# Side-chain swaps in a nanobody against a bacterial pyrophosphokinase

The target was 2-amino-4-hydroxy-6-hydroxymethyldihydropteridine pyrophosphokinase, a bacterial enzyme of folate synthesis.

Target sequence: MWTRCIIALGSNLGDKRTNLNYALDRLEETSHIRVETRSSYRETDPVGYVDQPRFLNAAALLSTRLSPVDLLGAMQKIEADMGRQRTVIWGPRTIDLDLLFYGDSVVNTLELVLPHPGIQERLFVLDPLVEIASEWIHPVYKKSVYELRQELIAWIIRHHGNRSADYADYRRL

Starting nanobody: QVQLQESGGGLVQPGGSLRLSCAASGSTDGLGTMGWYRQPPGKQREWVATISLPGLTAYADSVKGRFAISRDNAKNTVYLQMNDLKPEDTAVYYCNALEGSPRSWGQGTQVTVSS

Predicted starting complex, target first:
């Protein structure tokens, strides 16, 4: 049975666009995974006040026959393969792949938390989600990703004043 | 690395109340969603409640309406108010930062509900 799921992608080292494209290509080449839609790629500042390179972030809608654990394993293998190439002086650097949603599944074990616990508190996750799946319902909060984004914006404004979205995102995946 | 310290457990009669605390120290910048888990005698650790940074809460069905999770971000502390306690709530209660590599856990606090 094919299940719709959503992942987040991030890169802040090397050729960030190539890293995201490569990761999506590797997912598409994996048996029982289909990349249905990808968001535009967006540059974002790092979380908090830590000085580090800017991220390139995206979200992708997938379909899969893999279980949540097996899908996560496939994603982790891609991360490891791309991260191990970092020991080569000029090779690809860092890719972060996070499983955000797996259908309407709710999992809260030591090994796996679904939906991803950071979704509702990160604009760099919610922005691309709204682009590709604005009406997707978070199965725990019973709110669309659009509603979650608007609520987070409102919360940020209350706690940081009426400032630009640059102050909106102290949190990253 | 963040360190988590639970407190507030104890022995209580059925129908009673307890308030658990989880103080976070160390690298507390960027703490997001926090949770309470419990491990009943002879059973696996199970989820109880979570609270996100903006204050969104969720509860396991077995504790809805009886337990309330809250947080004080200025003190880096998360609370679990447990009311109308039942013998099946007997467990070691653990606080957890749901994100991190590795995920941060506290050492646990024992709650025993017995007449």
């Amino acid at each position: 049975m094919w299940t719709r799921c959503i992942i987040a992608l991030g890169s802040n080292l090397g050729d960030k666009r190539t890293n995201l494209n490569y990761a999506l290509d590797r997912l598409e080449e994996t048996s029982h995974i289909r990349v249905e839609t990808r968001s535009s790629y967006r540059e974002t500042d790092p979380v908090g006040y830590v000085d580090q390179p800017r991220f390139l972030n995206a979200a992708a809608l997938l379909s899969t026959r893999l279980s949540p654990v097996d899908l996560l394993g496939a994603m982790q293998k891609i991360e490891a393969d791309m991260g191990r190439q970092r020991t080569v002086i000029w090779g690809p650097r860092t890719i972060d792949l996070d499983l955000l949603f797996y259908g309407d599944s709710v999992v809260n074990t030591l090994e796996l938390v679904l939906p991803h616990p950071g979704i509702q508190e990160r604009l760099f996750v919610l922005d691309p989600l709204v682009e590709i799946a604005s009406e997707w319902i978070h199965p725990v909060y019973k709110k669309s990703v659009y509603e979650l984004r608007q609520e987070l914006i409102a919360w940020i404004i209350r706690h940081h004043g009426n400032r630009s979205a640059d102050y909106a995102d102290y949190r990253r995946l | 690395q963040v360190q988590l310290q639970e407190s507030g457990g104890g022995l209580v009669q059925p129908g009673g109340s307890l308030r658990l605390s989880c103080a976070a120290s160390g690298s507390t910048d960027g703490l997001g969603t926090m949770g309470w888990y419990r491990q009943p005698p002879g059973k696996q650790r199970e989820w109880v409640a979570t609270i996100s940074l903006p204050g969104l809460t969720a509860y396991a069905d077995s504790v809805k309406g009886r337990f309330a999770i809250s947080r004080d971000n200025a003190k880096n502390t998360v609370y679990l108010q447990m009311n109308d306690l039942k013998p099946e709530d007997t467990a070691v209660y653990y606080c957890n930062a749901l994100e991190g590599s590795p995920r941060s856990w506290g050492q646990g606090t024992q709650v025993t509900v017995s007449s």

The site combined loops around target N108–L110 and H116–R122 with a helix bearing W155. Numbering runs sequentially along each chain, without an antibody scheme. All structures and binding effects here were computed, and only experiments could confirm them. Each mutant was built on and compared with the best design so far, called the template.

## 1. G30→E

G30→E in CDR1 left predicted affinity about level with the template. Glycine's backbone had hydrogen-bonded to target R171, while glutamate only grazed target V47 and Y49. That bond seemed dispensable, but the swap was not kept.

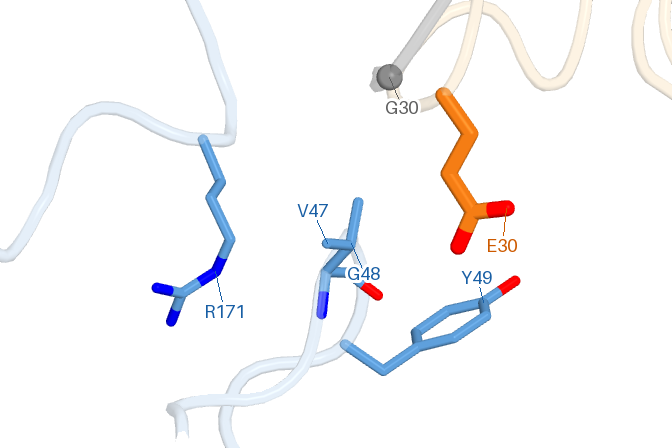
G30→E near target V47, Y49 and R171, with the old side chain gray, the new one orange and target residues blue. These views use one predicted model apiece and draw its polar contacts as dashes; a bond that most other predictions lack is treated as absent in the text.

## 2. L31→I, S52→Q, E99→R

With L31→I, S52→Q and E99→R introduced, predicted binding fell sharply, and the mutant could not be placed reliably. In the template, S52 in CDR2 rested against target Q120, and E99 in CDR3 formed a salt bridge with target R122. Arginine might have repelled R122, but the three swaps could not be separated.

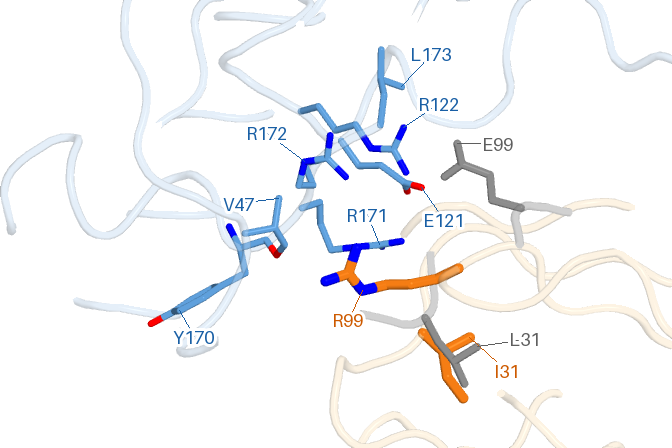
E99→R and L31→I laid onto the template's pose, near target E121, R122 and R171.

## 3. L31→F, S52→V

For the binder carrying L31→F and S52→V, modelled association was strongly disfavored, with no dependable binding geometry. L31 in CDR1 had only brushed target R171. Either its aromatic replacement or a branched valine beside target Q120 could have been responsible.

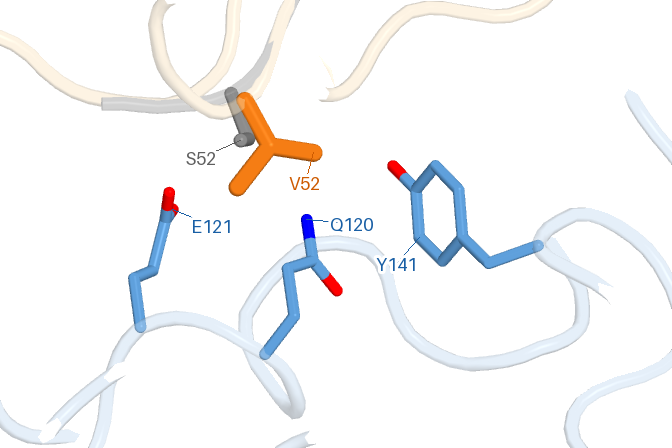
S52→V laid onto the template's pose, beside target Q120, E121 and Y141.

## 4. T50→D

T50→D in CDR2 brought a decline in predicted affinity. Threonine had lightly touched target N108, and aspartate was just as marginal against target Y141. These contacts did not explain the loss, though a charge left without a partner may have been costly.

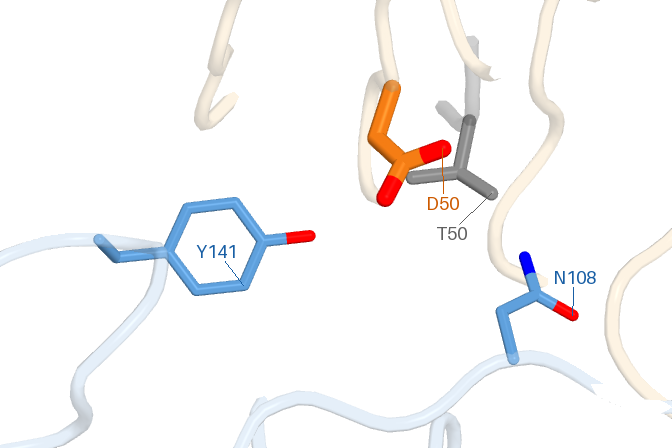
T50→D near target N108 and Y141.

## 5. P54→I

Once P54→I was introduced in CDR2, predicted binding improved. Proline had packed against target E121 and W155, while isoleucine lay against E151, L152 and W155. Its longer nonpolar side chain probably covered this largely hydrophobic helix surface better. This mutant became the template.

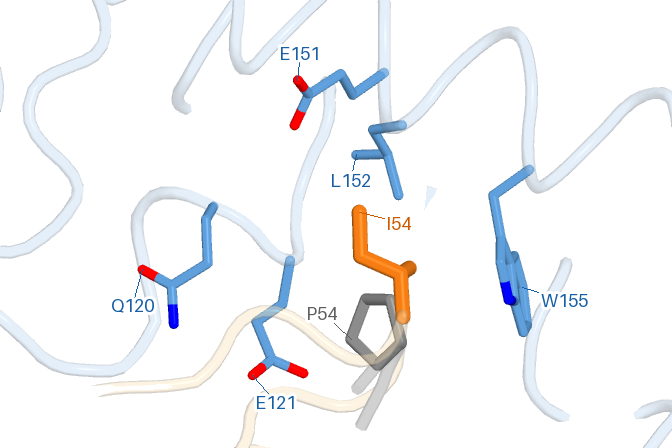
P54→I among target E121, E151, L152 and W155.

## 6. L31→Q, I54→K

With L31→Q and I54→K, modelled association was much weaker than the template's. Position 31 made no lasting contact either way. K54 still packed on target L152 and W155 and hydrogen-bonded to the Q120 backbone, but no longer packed on E151. Binder T33 also lost its backbone bond to target E121. A charge on the hydrophobic patch was the likelier culprit, although L31→Q could have disturbed CDR1.

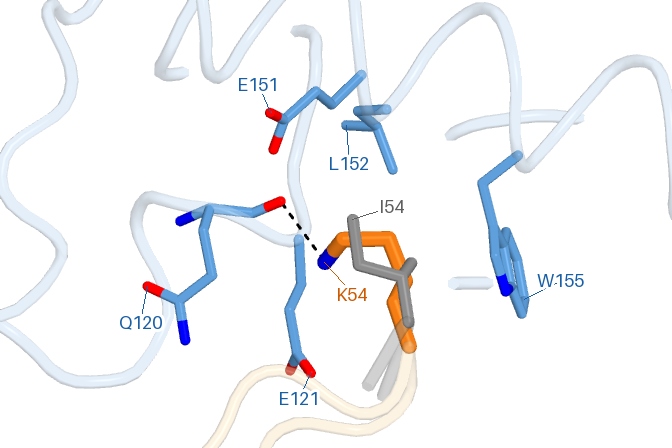
I54→K beside target Q120, E151, L152 and W155.

## 7. L56→V, T57→V, R103→S

L56→V, T57→V and R103→S caused a steep drop in predicted affinity and left the pose uncertain. In CDR2, L56 had packed on target Q120 and Y141, which T57 only skimmed. R103 in CDR3 had hydrogen-bonded to the backbone of target T109 and L110. Shorter side chains at 56 and 103 may have failed to reach these partners.

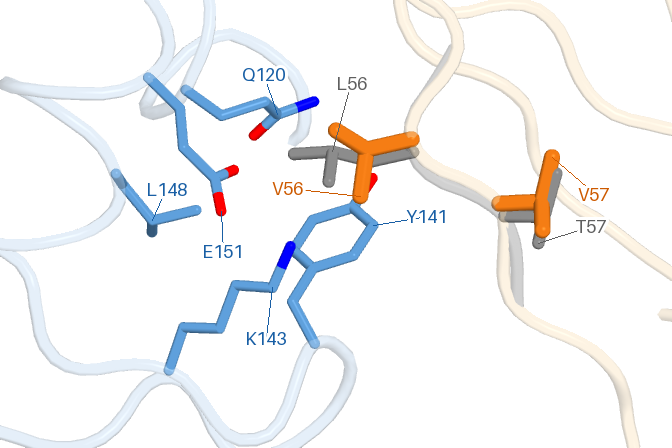
L56→V and T57→V near target Q120, Y141 and K143.

## 8. S52→K, L53→N

When S52→K and L53→N went in, predicted binding was badly impaired, and no trustworthy complex emerged. L53 in CDR2 had packed on target W155 while its backbone bonded to E121. The pair removed that hydrophobic side chain and put a long, charged one beside target Q120, and either could have hurt.

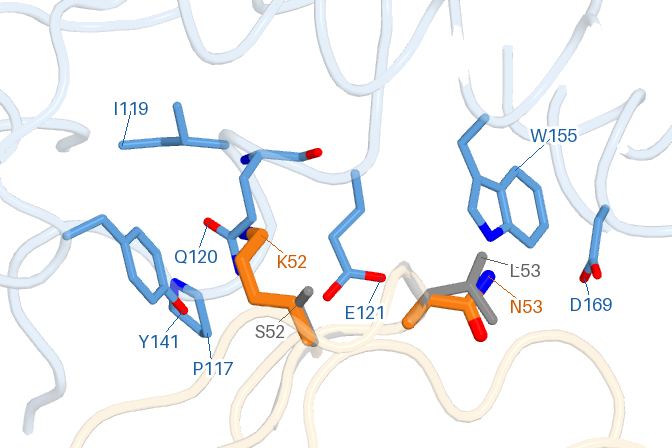
L53→N and S52→K laid onto the template's pose, near target Q120, E121 and W155.

## 9. G32→F, L53→K, A58→L

The binder carrying G32→F, L53→K and A58→L was heavily disfavored in the prediction, without a reliable pose. G32 in CDR1 and A58 in CDR2 had only grazed target E121 and V140, respectively. Added bulk there, or losing the leucine against target W155, might explain the result.

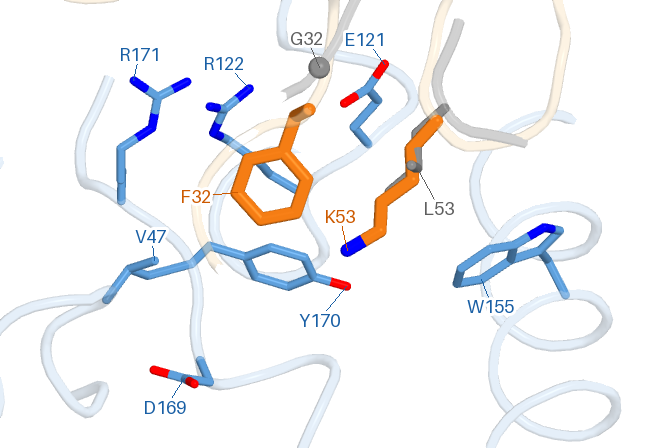
L53→K and G32→F near target E121, R122 and W155.

## 10. A58→F

A58→F alone made no real difference to predicted affinity. Phenylalanine packed on target V106 and V140, but the binder shifted. T33 lost its backbone bond to target E121, framework Y37 its bond to target N108, and L56 its packing on target Q120. Gains and losses apparently cancelled, so the template stayed.

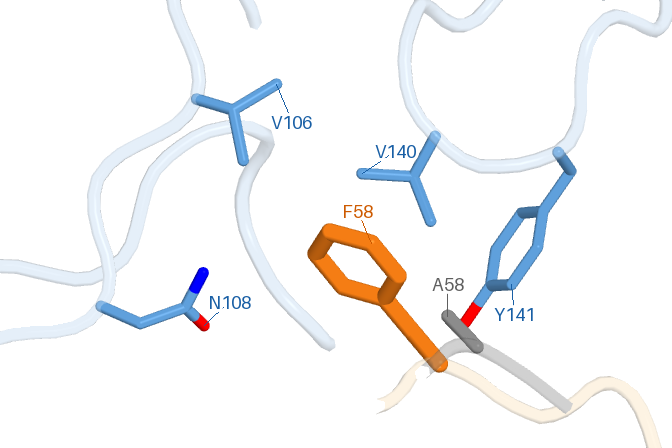
A58→F near target V106, N108 and V140.

## 11. S52→Y, R103→Y

With S52→Y and R103→Y in place, predicted binding was far poorer and the docking unreliable. A ring may have crowded target Q120 where serine had fitted, while tyrosine at 103 could hardly mimic arginine's bonds to the target T109–L110 backbone. Neither effect was isolated.

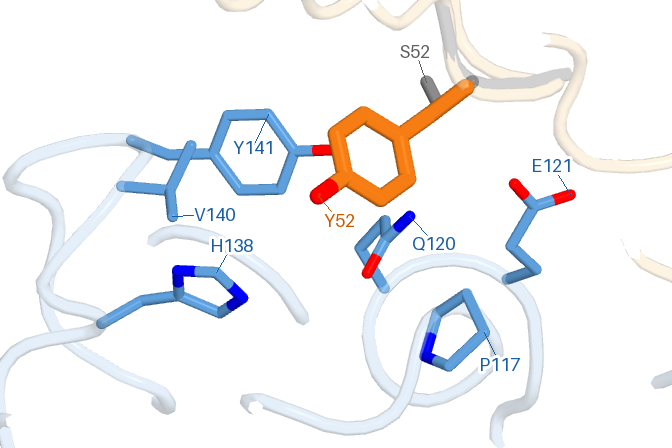
S52→Y laid onto the template's pose, near target Q120, E121 and Y141.

## 12. L53→N, R103→V

For L53→N with R103→V, modelled association fell far below the template's. N53 kept the backbone bond to target E121 but packed on that residue instead of W155. V103 held no contact, giving up the bonds to target T109 and L110. Binder T33, W47 and I54 also lost contacts, and new packing by A58 on target V140 and Y141 evidently did not compensate.

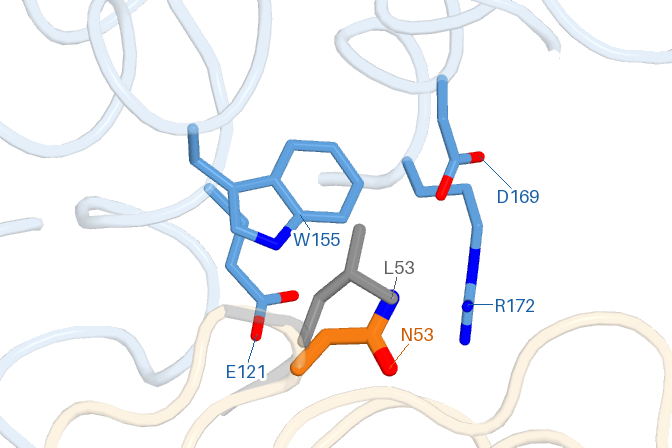
L53→N near target E121 and W155.

## 13. S52→R

S52→R by itself produced a large decline in predicted affinity, with no credible pose. The space beside target Q120 probably could not take a long, charged side chain, even with acidic E121 nearby. Crowding would also fit the earlier mutants with Q, V, K or Y here, though each had other swaps.

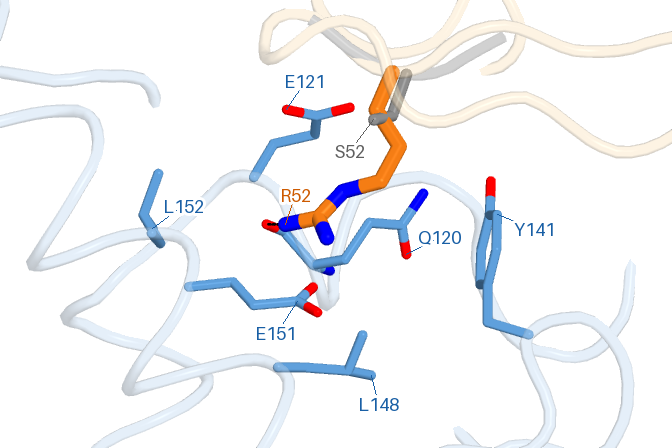
S52→R near target Q120, E121 and Y141.

## 14. T33→W, L98→W

Introducing T33→W in CDR1 and L98→W in CDR3 improved predicted binding. L98 had packed on target V113 and P117, whereas W98 spread across H116, P117, G118, E121, R122 and L173. W33 kept the bond to the target P117 backbone and its own backbone bond to E121, but lost threonine's side-chain bonds to Q120 and E121.

The pose shifted, and E99 lost its salt bridge. The backbones of binder G30 and E99 now bonded to target R122, and that of S101 to target L173. The broad W98 contact looked important, though the pair shared the credit. This became the template.

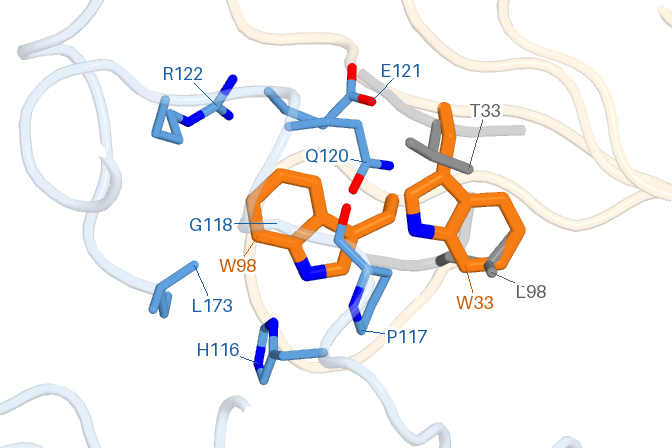
L98→W and T33→W near target P117, E121, R122 and L173, with the old binder laid onto the new pose.

## 15. W33→T, S52→A, E99→Q

For the binder carrying W33→T, S52→A and E99→Q, modelled association was favored over the template. T33 regained hydrogen bonds to target Q120 and E121. A52 packed on Q120, which serine had only grazed since the shift, and I54 recovered contact with target L152, although L56 left Q120.

Q99 lost the backbone bond to target R122, but removing its charge may have eased repulsion from target E121. No single swap could be credited, yet W33 was evidently not essential. All three were carried forward.

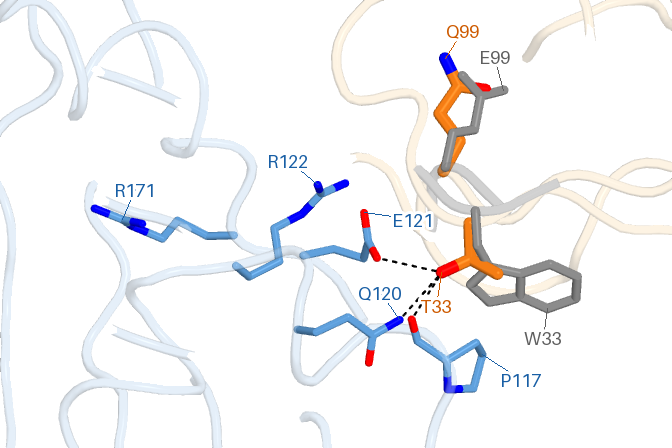
W33→T and E99→Q near target P117, Q120, E121 and R122.

## 16. W98→F

W98→F lowered predicted affinity. Phenylalanine still packed on target H116, P117, G118 and L173, but not on E121 or R122. Binder G30 lost its bond to target R122, while D29 and I54 lost packing on target Y170 and L152. T33 and L53 gained contacts with target E121, but the smaller ring apparently covered too little of the loop.

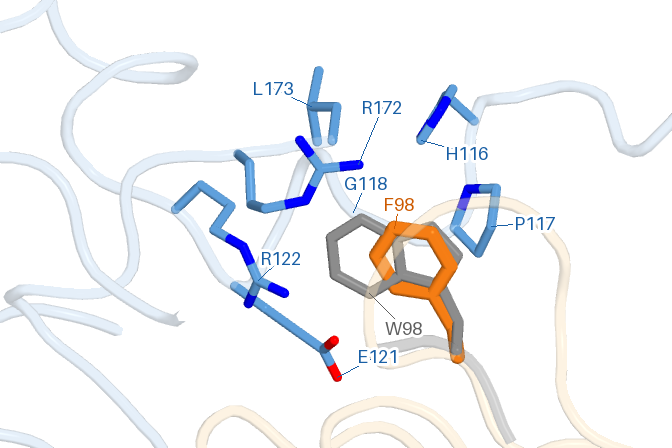
W98→F against target H116, P117, G118, E121, R122 and L173.

## 17. A52→Y, Q99→W, G100→S

After A52→Y, Q99→W and G100→S, predicted binding was much worse, and the binder's placement was uncertain. Q99 and G100 in CDR3 had only brushed the area around target R122, whereas A52 sat against target Q120. Crowding at 52 was again plausible, though the CDR3 swaps could have contributed.

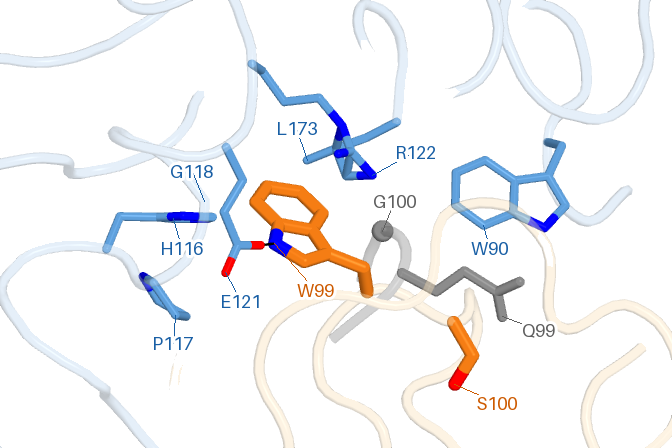
Q99→W and G100→S near target E121, R122 and L173.

## What this target favored

The best design was mutant 15, with S52→A, P54→I, L98→W and E99→Q relative to the start. Its predicted binding was far better than the starting nanobody's, and its interface was modelled with confidence.

Final sequence: QVQLQESGGGLVQPGGSLRLSCAASGSTDGLGTMGWYRQPPGKQREWVATIALIGLTAYADSVKGRFAISRDNAKNTVYLQMNDLKPEDTAVYYCNAWQGSPRSWGQGTQVTVSS

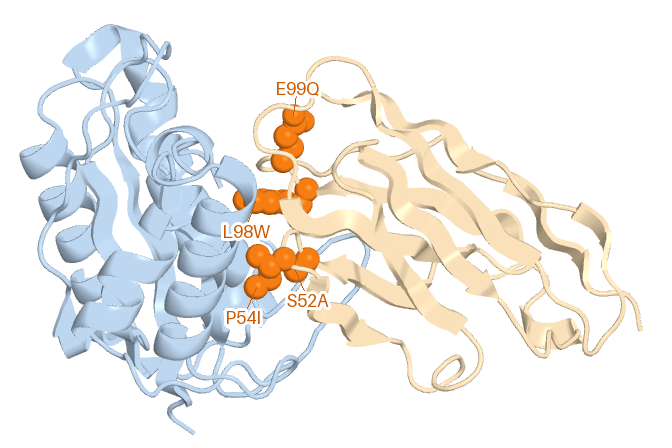
The final complex, with the target pale blue, the binder pale orange and side chains that differ from the start as orange spheres.

The predictions favored a broad aromatic at binder position 98, with tryptophan ahead of phenylalanine, covering target H116–G118, E121, R122 and L173. They also favored hydrophobic side chains on the W155 helix, with isoleucine at 54 and leucine retained at 53. Position 52 suited a very small residue against target Q120, next to T33's hydrogen bonds with P117, Q120 and E121.

L56 on target Y141 and K143, R103 on the T109–L110 backbone, and framework Y37, R45, W47 and W105 around target N108 and L110 supported this core, though none was tested alone. Neutral Q99 served without a salt bridge.

The predictions argued against bulk at 52, aspartate at 50 and, less directly, polar or charged residues at 53 and 54 or replacing R103. Glutamate at 30 and phenylalanine at 58 offered no predicted gain.